Nanobody substitutions against a Fur family regulator

The nanobody covers a surface of helices and loops, mostly near the N-terminus of a Fur family transcriptional regulator from Verrucomicrobiota. All structures and changes in binding described here are computed, with no laboratory measurement.

Target sequence: MHWIDAVLNPSILTRITEALKKSGARMTKKRAQILTAIGSFSRPVSAEEIRQQAGLPPSDLVTVYRNLEAFEAIQVLQRIPMESGAQLFELTEPGAHYHHLICRVCHQAERLDICVGAEVEDQATTRGYTGVTHLLEVYGVCGACARAAC

Starting nanobody: DVQLVESGGGLVQPGGSLRLSCAASGFISSIAAMGWFRQAPGKEREFIGAIIVEFDVTYYAVSEKGRFTISRDNSKNTLYLQMNSLRPEDTAVYYCAARTKNPHTSYRGEGFDYWGQGTLVTVSS

Numbering runs sequentially along each chain, without an antibody scheme. Residues belong to the nanobody unless marked as the target's. Each candidate is made from, and compared with, the parent, meaning the best design so far.

1. Y59 in CDR2 rests against target L8 and T36, while E110 in CDR3 grazes target I4 and D5. What follows from Y to W at position 59 with E to V at position 110? Result: Computed binding holds about level, and the parent stays. In a shifted pose, W59 keeps only target T36 and V110 meets target N9, so gains and losses may cancel.

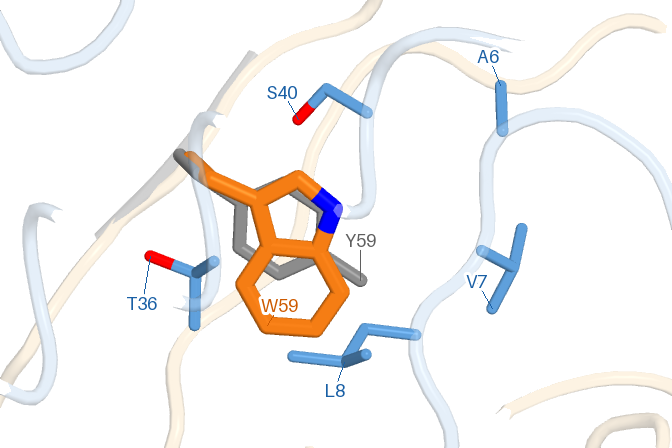
Y to W at position 59, with the old side chain gray, the new one orange, and target residues including L8 and T36 blue. Each close-up shows one of several predicted models, with close polar atoms joined by dashes; some don't hold up in repeat predictions, and the text doesn't count them.

2. I52 in CDR2 contacts target L13 and T36, and F112 in CDR3 contacts target L8. How does I to F at position 52 fare with F to V at position 112? Result: The candidate roughly ties in silico and is set aside. Its pose is too uncertain to explain why.

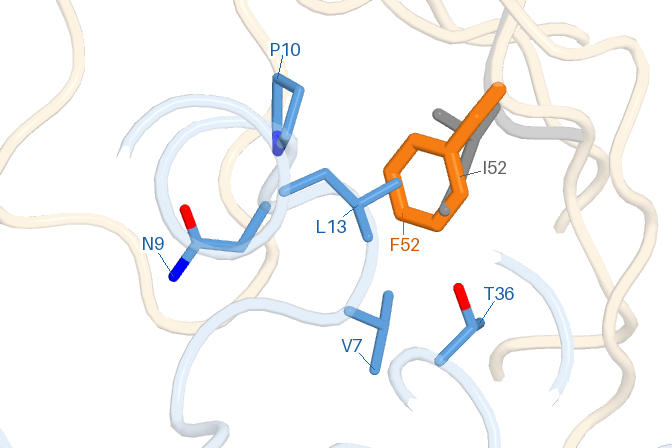
I to F at position 52, near target L13 and T36.

3. F55 in CDR2 lies against target L13, M27 and A32, while Y107 in CDR3 has no consistent partner. What comes of F to I at position 55 plus Y to P at position 107? Result: Computed binding goes down. No reliable pose emerges; either lost aromatic surface or a proline-constrained loop could be responsible.

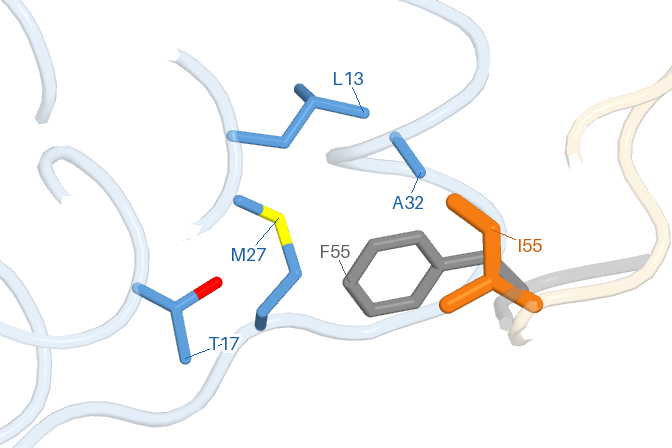
F to I at position 55, overlaid on the parent's pose beside target L13, M27 and A32.

4. V57 in CDR2 sits against target K29, A32 and Q33. What does V to Q at position 57 do? Result: It underperforms in silico. The candidate cannot be placed reliably, but a compact nonpolar side chain probably suits this helix face better than a longer, polar one.

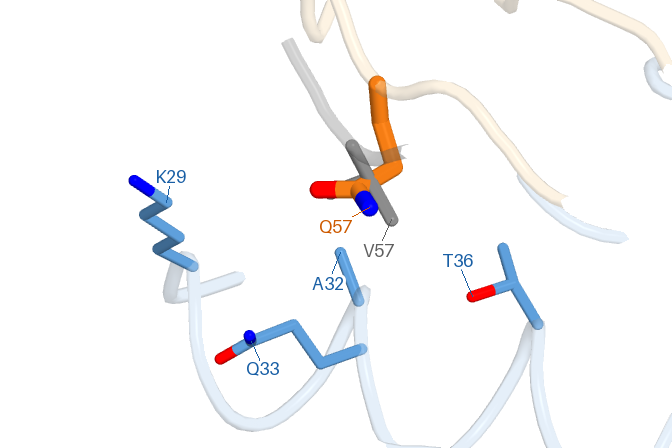
V to Q at position 57, with target K29, A32 and Q33.

5. Y107 makes no lasting contact with the target. What about Y to A at position 107 alone? Result: Computed binding is essentially unchanged, so tyrosine stays. A107 also lacks a partner, though F112 picks up target V7. The ring seems dispensable in this parent.

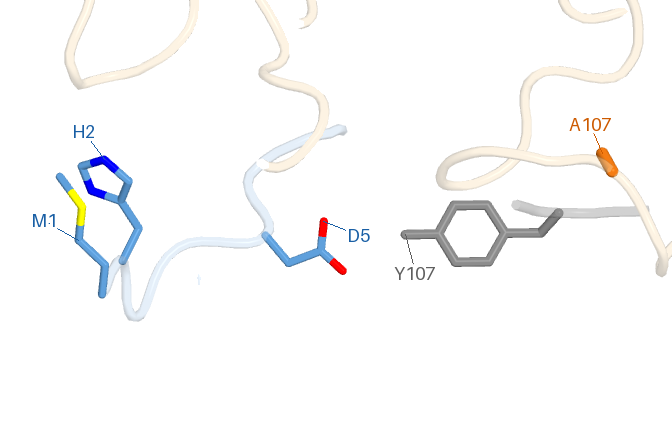
Y to A at position 107, with target M1, H2 and D5.

6. D56 in CDR2 forms a salt bridge and a backbone hydrogen bond with target K29, and G111 in CDR3 brushes target D5. What happens with D to I at position 56 and G to R at position 111? Result: The pair underperforms in silico, leaving the pose unresolved. Isoleucine cannot pair with lysine's charge, and arginine may crowd the loop; either could matter.

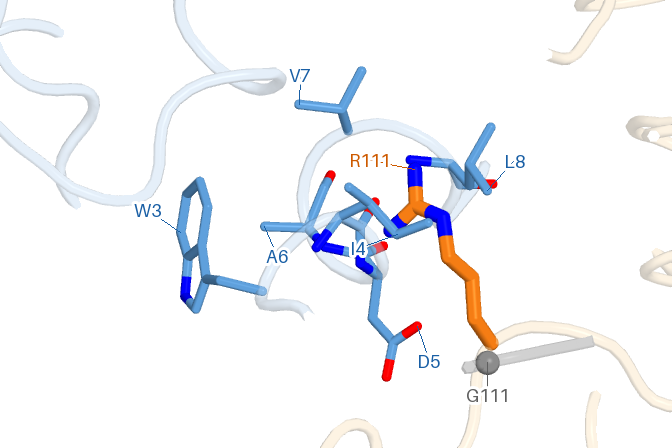
G to R at position 111, overlaid on the parent's pose near target I4, D5 and A6.

7. A32 in CDR1 rests on target P10. How does A to Q at position 32 compare? Result: Computed binding goes up, and this candidate becomes the parent. The pose shifts and Q32 only skims target P10, so its contacts do not explain the gain.

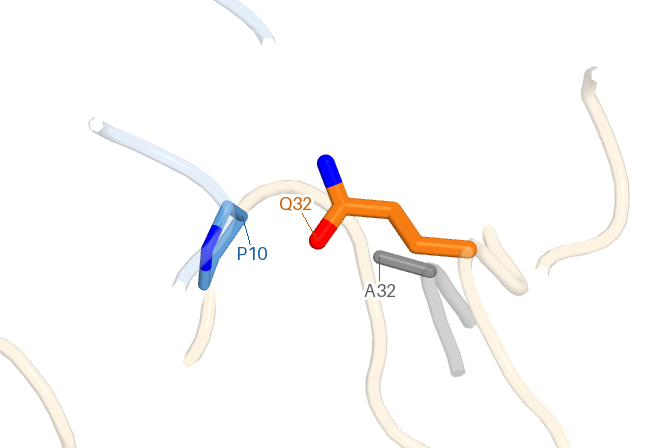
A to Q at position 32, beside target P10.

8. H104 in CDR3 has no regular target contact. Does H to G at position 104 matter? Result: The two designs are about even in silico, and the parent is kept. Glycine finds no partner either, consistent with a position outside this interface.

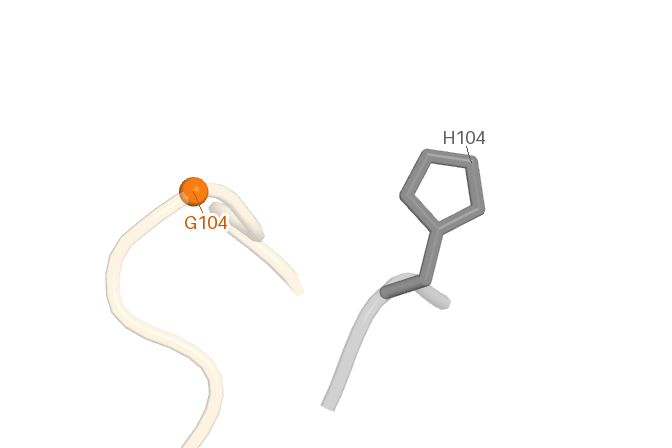
H to G at position 104, with the parent overlaid on the candidate's pose and no target residue close enough to draw.

9. R99 in CDR3 now leans on target P10. What is the effect of R to Q at position 99? Result: Computed binding goes down. Glutamine may cover the target's proline ring less well than arginine's long aliphatic stem, though there is no dependable pose to check.

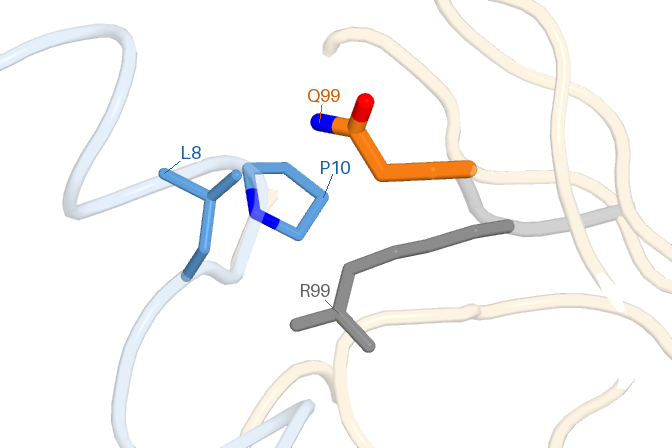
R to Q at position 99, near target L8 and P10.

10. In this parent F55 touches target M27 and A32, while G111 has no stable contact. How do F to W at position 55 and G to I at position 111 fare? Result: Together they underperform in silico. Placement is uncertain, and added bulk at either site could be the cause.

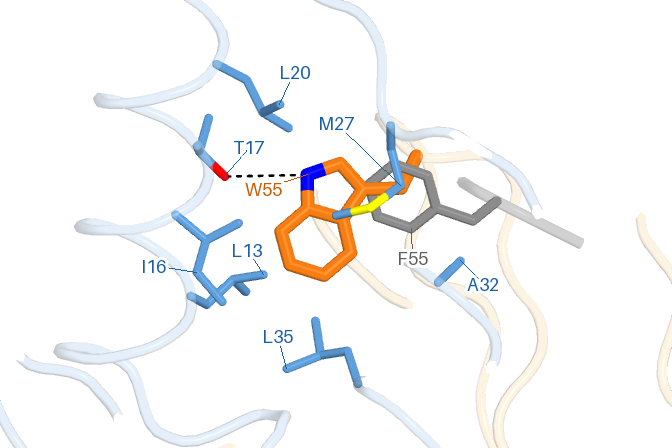
F to W at position 55, among target L13, M27, A32 and L35.

11. Q32 lightly touches target P10, and G111 lacks a partner. What follows from Q to S at position 32 with G to M at position 111? Result: Computed binding goes down. S32 has no lasting contact, and M111 reaches target I4 in an altered pose. Framework F47 leaves target V7, and Y59 loses its hydrogen bond to the target L8 backbone. These losses plausibly outweigh the new contact.

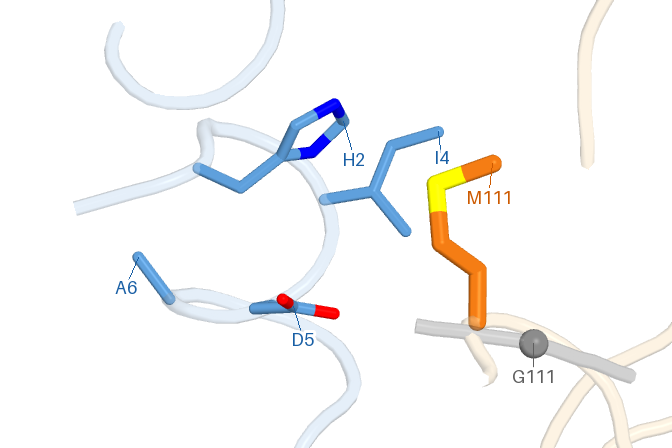
G to M at position 111, near target I4 and D5.

12. F55 contacts target M27 and A32, while E110 now has no consistent partner. What comes of F to Y at position 55 plus E to Y at position 110? Result: This candidate underperforms in silico by a wide margin and has no trustworthy pose. Burying a hydroxyl in a nonpolar patch could be costly, but Y110 may also contribute.

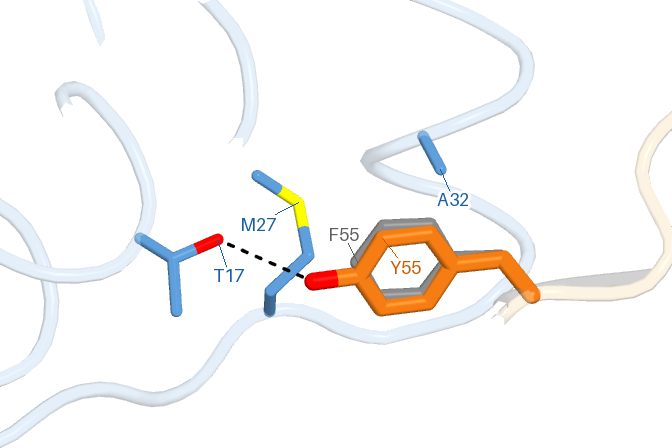
F to Y at position 55, with target T17, M27 and A32.

13. T105 in CDR3 makes no persistent target contact. What does T to S at position 105 do? Result: Computed binding scarcely moves, and threonine stays. Serine is likewise unengaged, suggesting that the methyl group does little here.

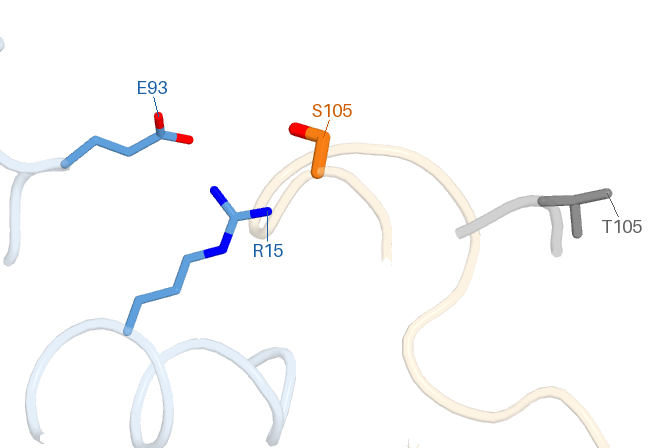
T to S at position 105, with the parent overlaid on the candidate's pose near target R15 and E93.

14. Y59 touches target L8 and T36 and hydrogen bonds to that leucine's backbone; G111 remains unengaged. How does Y to F at position 59 fare with G to R at position 111? Result: It underperforms in silico. The pose moves, and F59 keeps both neighbours but loses the hydrogen bond, while R111 forms a salt bridge with target D5. The missing hydroxyl or the loss of glycine's flexibility may outweigh that bridge.

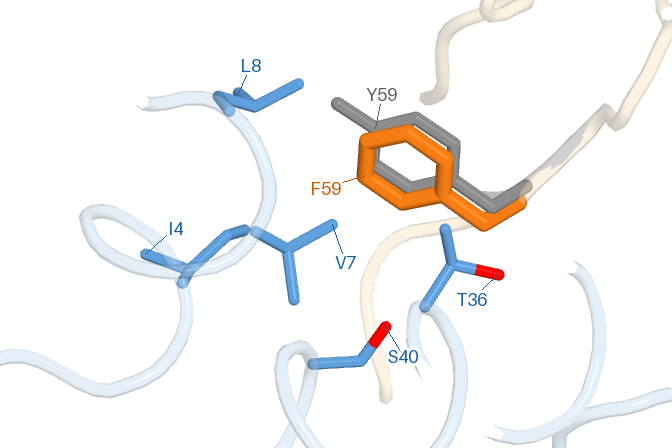
Y to F at position 59, beside target L8 and T36.

15. Neither P103 nor E110 in CDR3 contacts the target consistently. What happens with P to S at position 103 and E to T at position 110? Result: The candidate outperforms the parent in silico, and both substitutions carry forward. In a shifted pose, T110 meets target W3 while S103 stays unengaged. F55 adds target T28 and K29, and Y60 gains a backbone hydrogen bond with target S40, although D56 loses both links to target K29. A freer loop or the removed charge may allow a better fit.

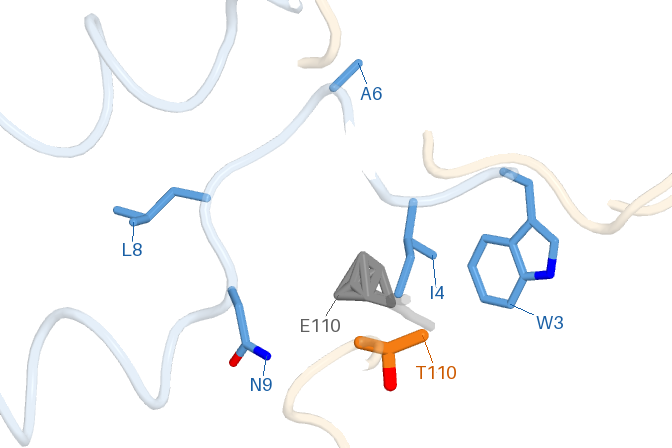
E to T at position 110, near target W3 and I4.

16. R99 now lies against target P10 and S11, and H104 grazes target S11. What about R to P at position 99 with H to G at position 104? Result: Computed binding goes up, making this the parent. P99 keeps target P10, and G104 brushes target N9. S103 gains a backbone hydrogen bond with target N9, S106 hydrogen bonds to target E93, and V57 regains target A32. Y59 and Y60 lose their hydrogen bonds to target L8 and S40, respectively, and T105 leaves target S11. Proline may favorably shape CDR3, but glycine was neutral only in an earlier parent and could contribute here.

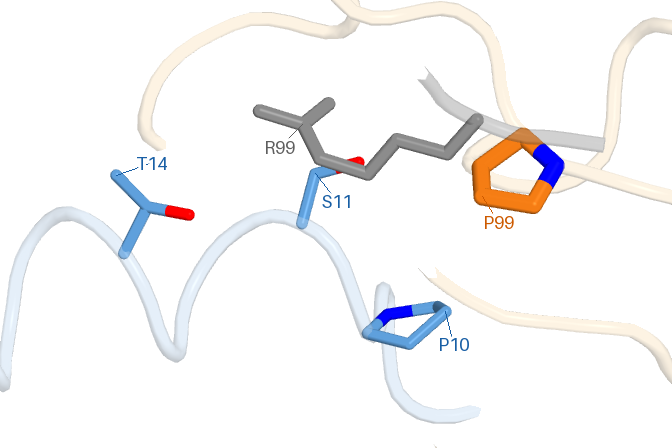
R to P at position 99, with target P10, S11 and T14.

17. A33 in CDR1 sits against target P10. How does A to I at position 33 compare? Result: It underperforms in silico. I33 still touches target P10, but the pose changes. V57 gains target T36 and Y59 recovers its bond to target L8, while framework E44 and R45 leave target W3 and Y60 loses its backbone hydrogen bond with target Q53. The larger side chain probably displaces the framework.

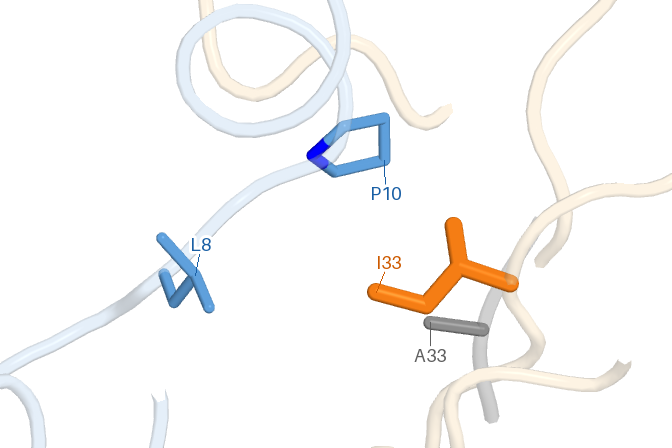
A to I at position 33, near target L8 and P10.

The best design is candidate 16, carrying Q32, P99, S103, G104 and T110. It far outperforms the start in silico, and its interface is predicted with moderate confidence.

Final nanobody: DVQLVESGGGLVQPGGSLRLSCAASGFISSIQAMGWFRQAPGKEREFIGAIIVEFDVTYYAVSEKGRFTISRDNSKNTLYLQMNSLRPEDTAVYYCAAPTKNSGTSYRGTGFDYWGQGTLVTVSS

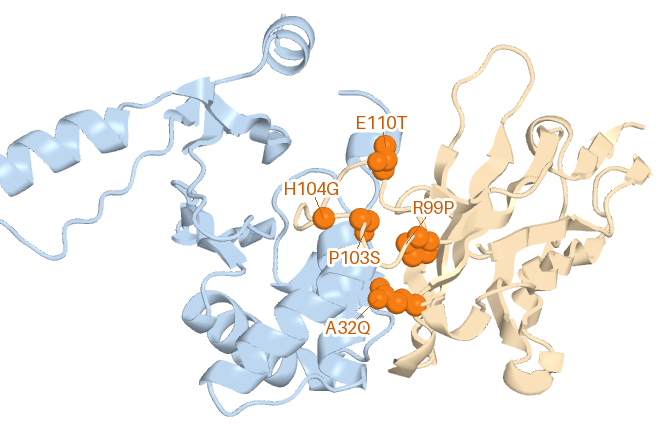
The final complex, with the target pale blue, the nanobody pale orange, and side chains that differ from the start as orange spheres.

The predictions favor broad, largely nonpolar coverage of the target's N-terminal segment. Small A33 joins P99 and F112 around target P10, while aromatic F37, F47 and W115 cover the patch formed by target W3 and V7. In CDR2, they favor phenylalanine at 55 beside target M27 and A32, compact valine at 57 against the same helix as that alanine, and a hydrophobic residue at 52 and an aromatic one at 59 over target T36.

Polar contacts complete the modelled interface. Q32 hydrogen bonds to target S11, Y60 to target Q53, and S103 and S106 to target N9. Y107, seemingly dispensable at first, ends up against target I12 and L91 through E93, while R108 bonds to the backbone of target A6, G39 and F41.

The predictions disfavor glutamine at 57 or 99 and isoleucine at 33. Every candidate replacing F55 or G111 also underperforms in silico, so both look worth keeping, although neither substitution site is tested alone.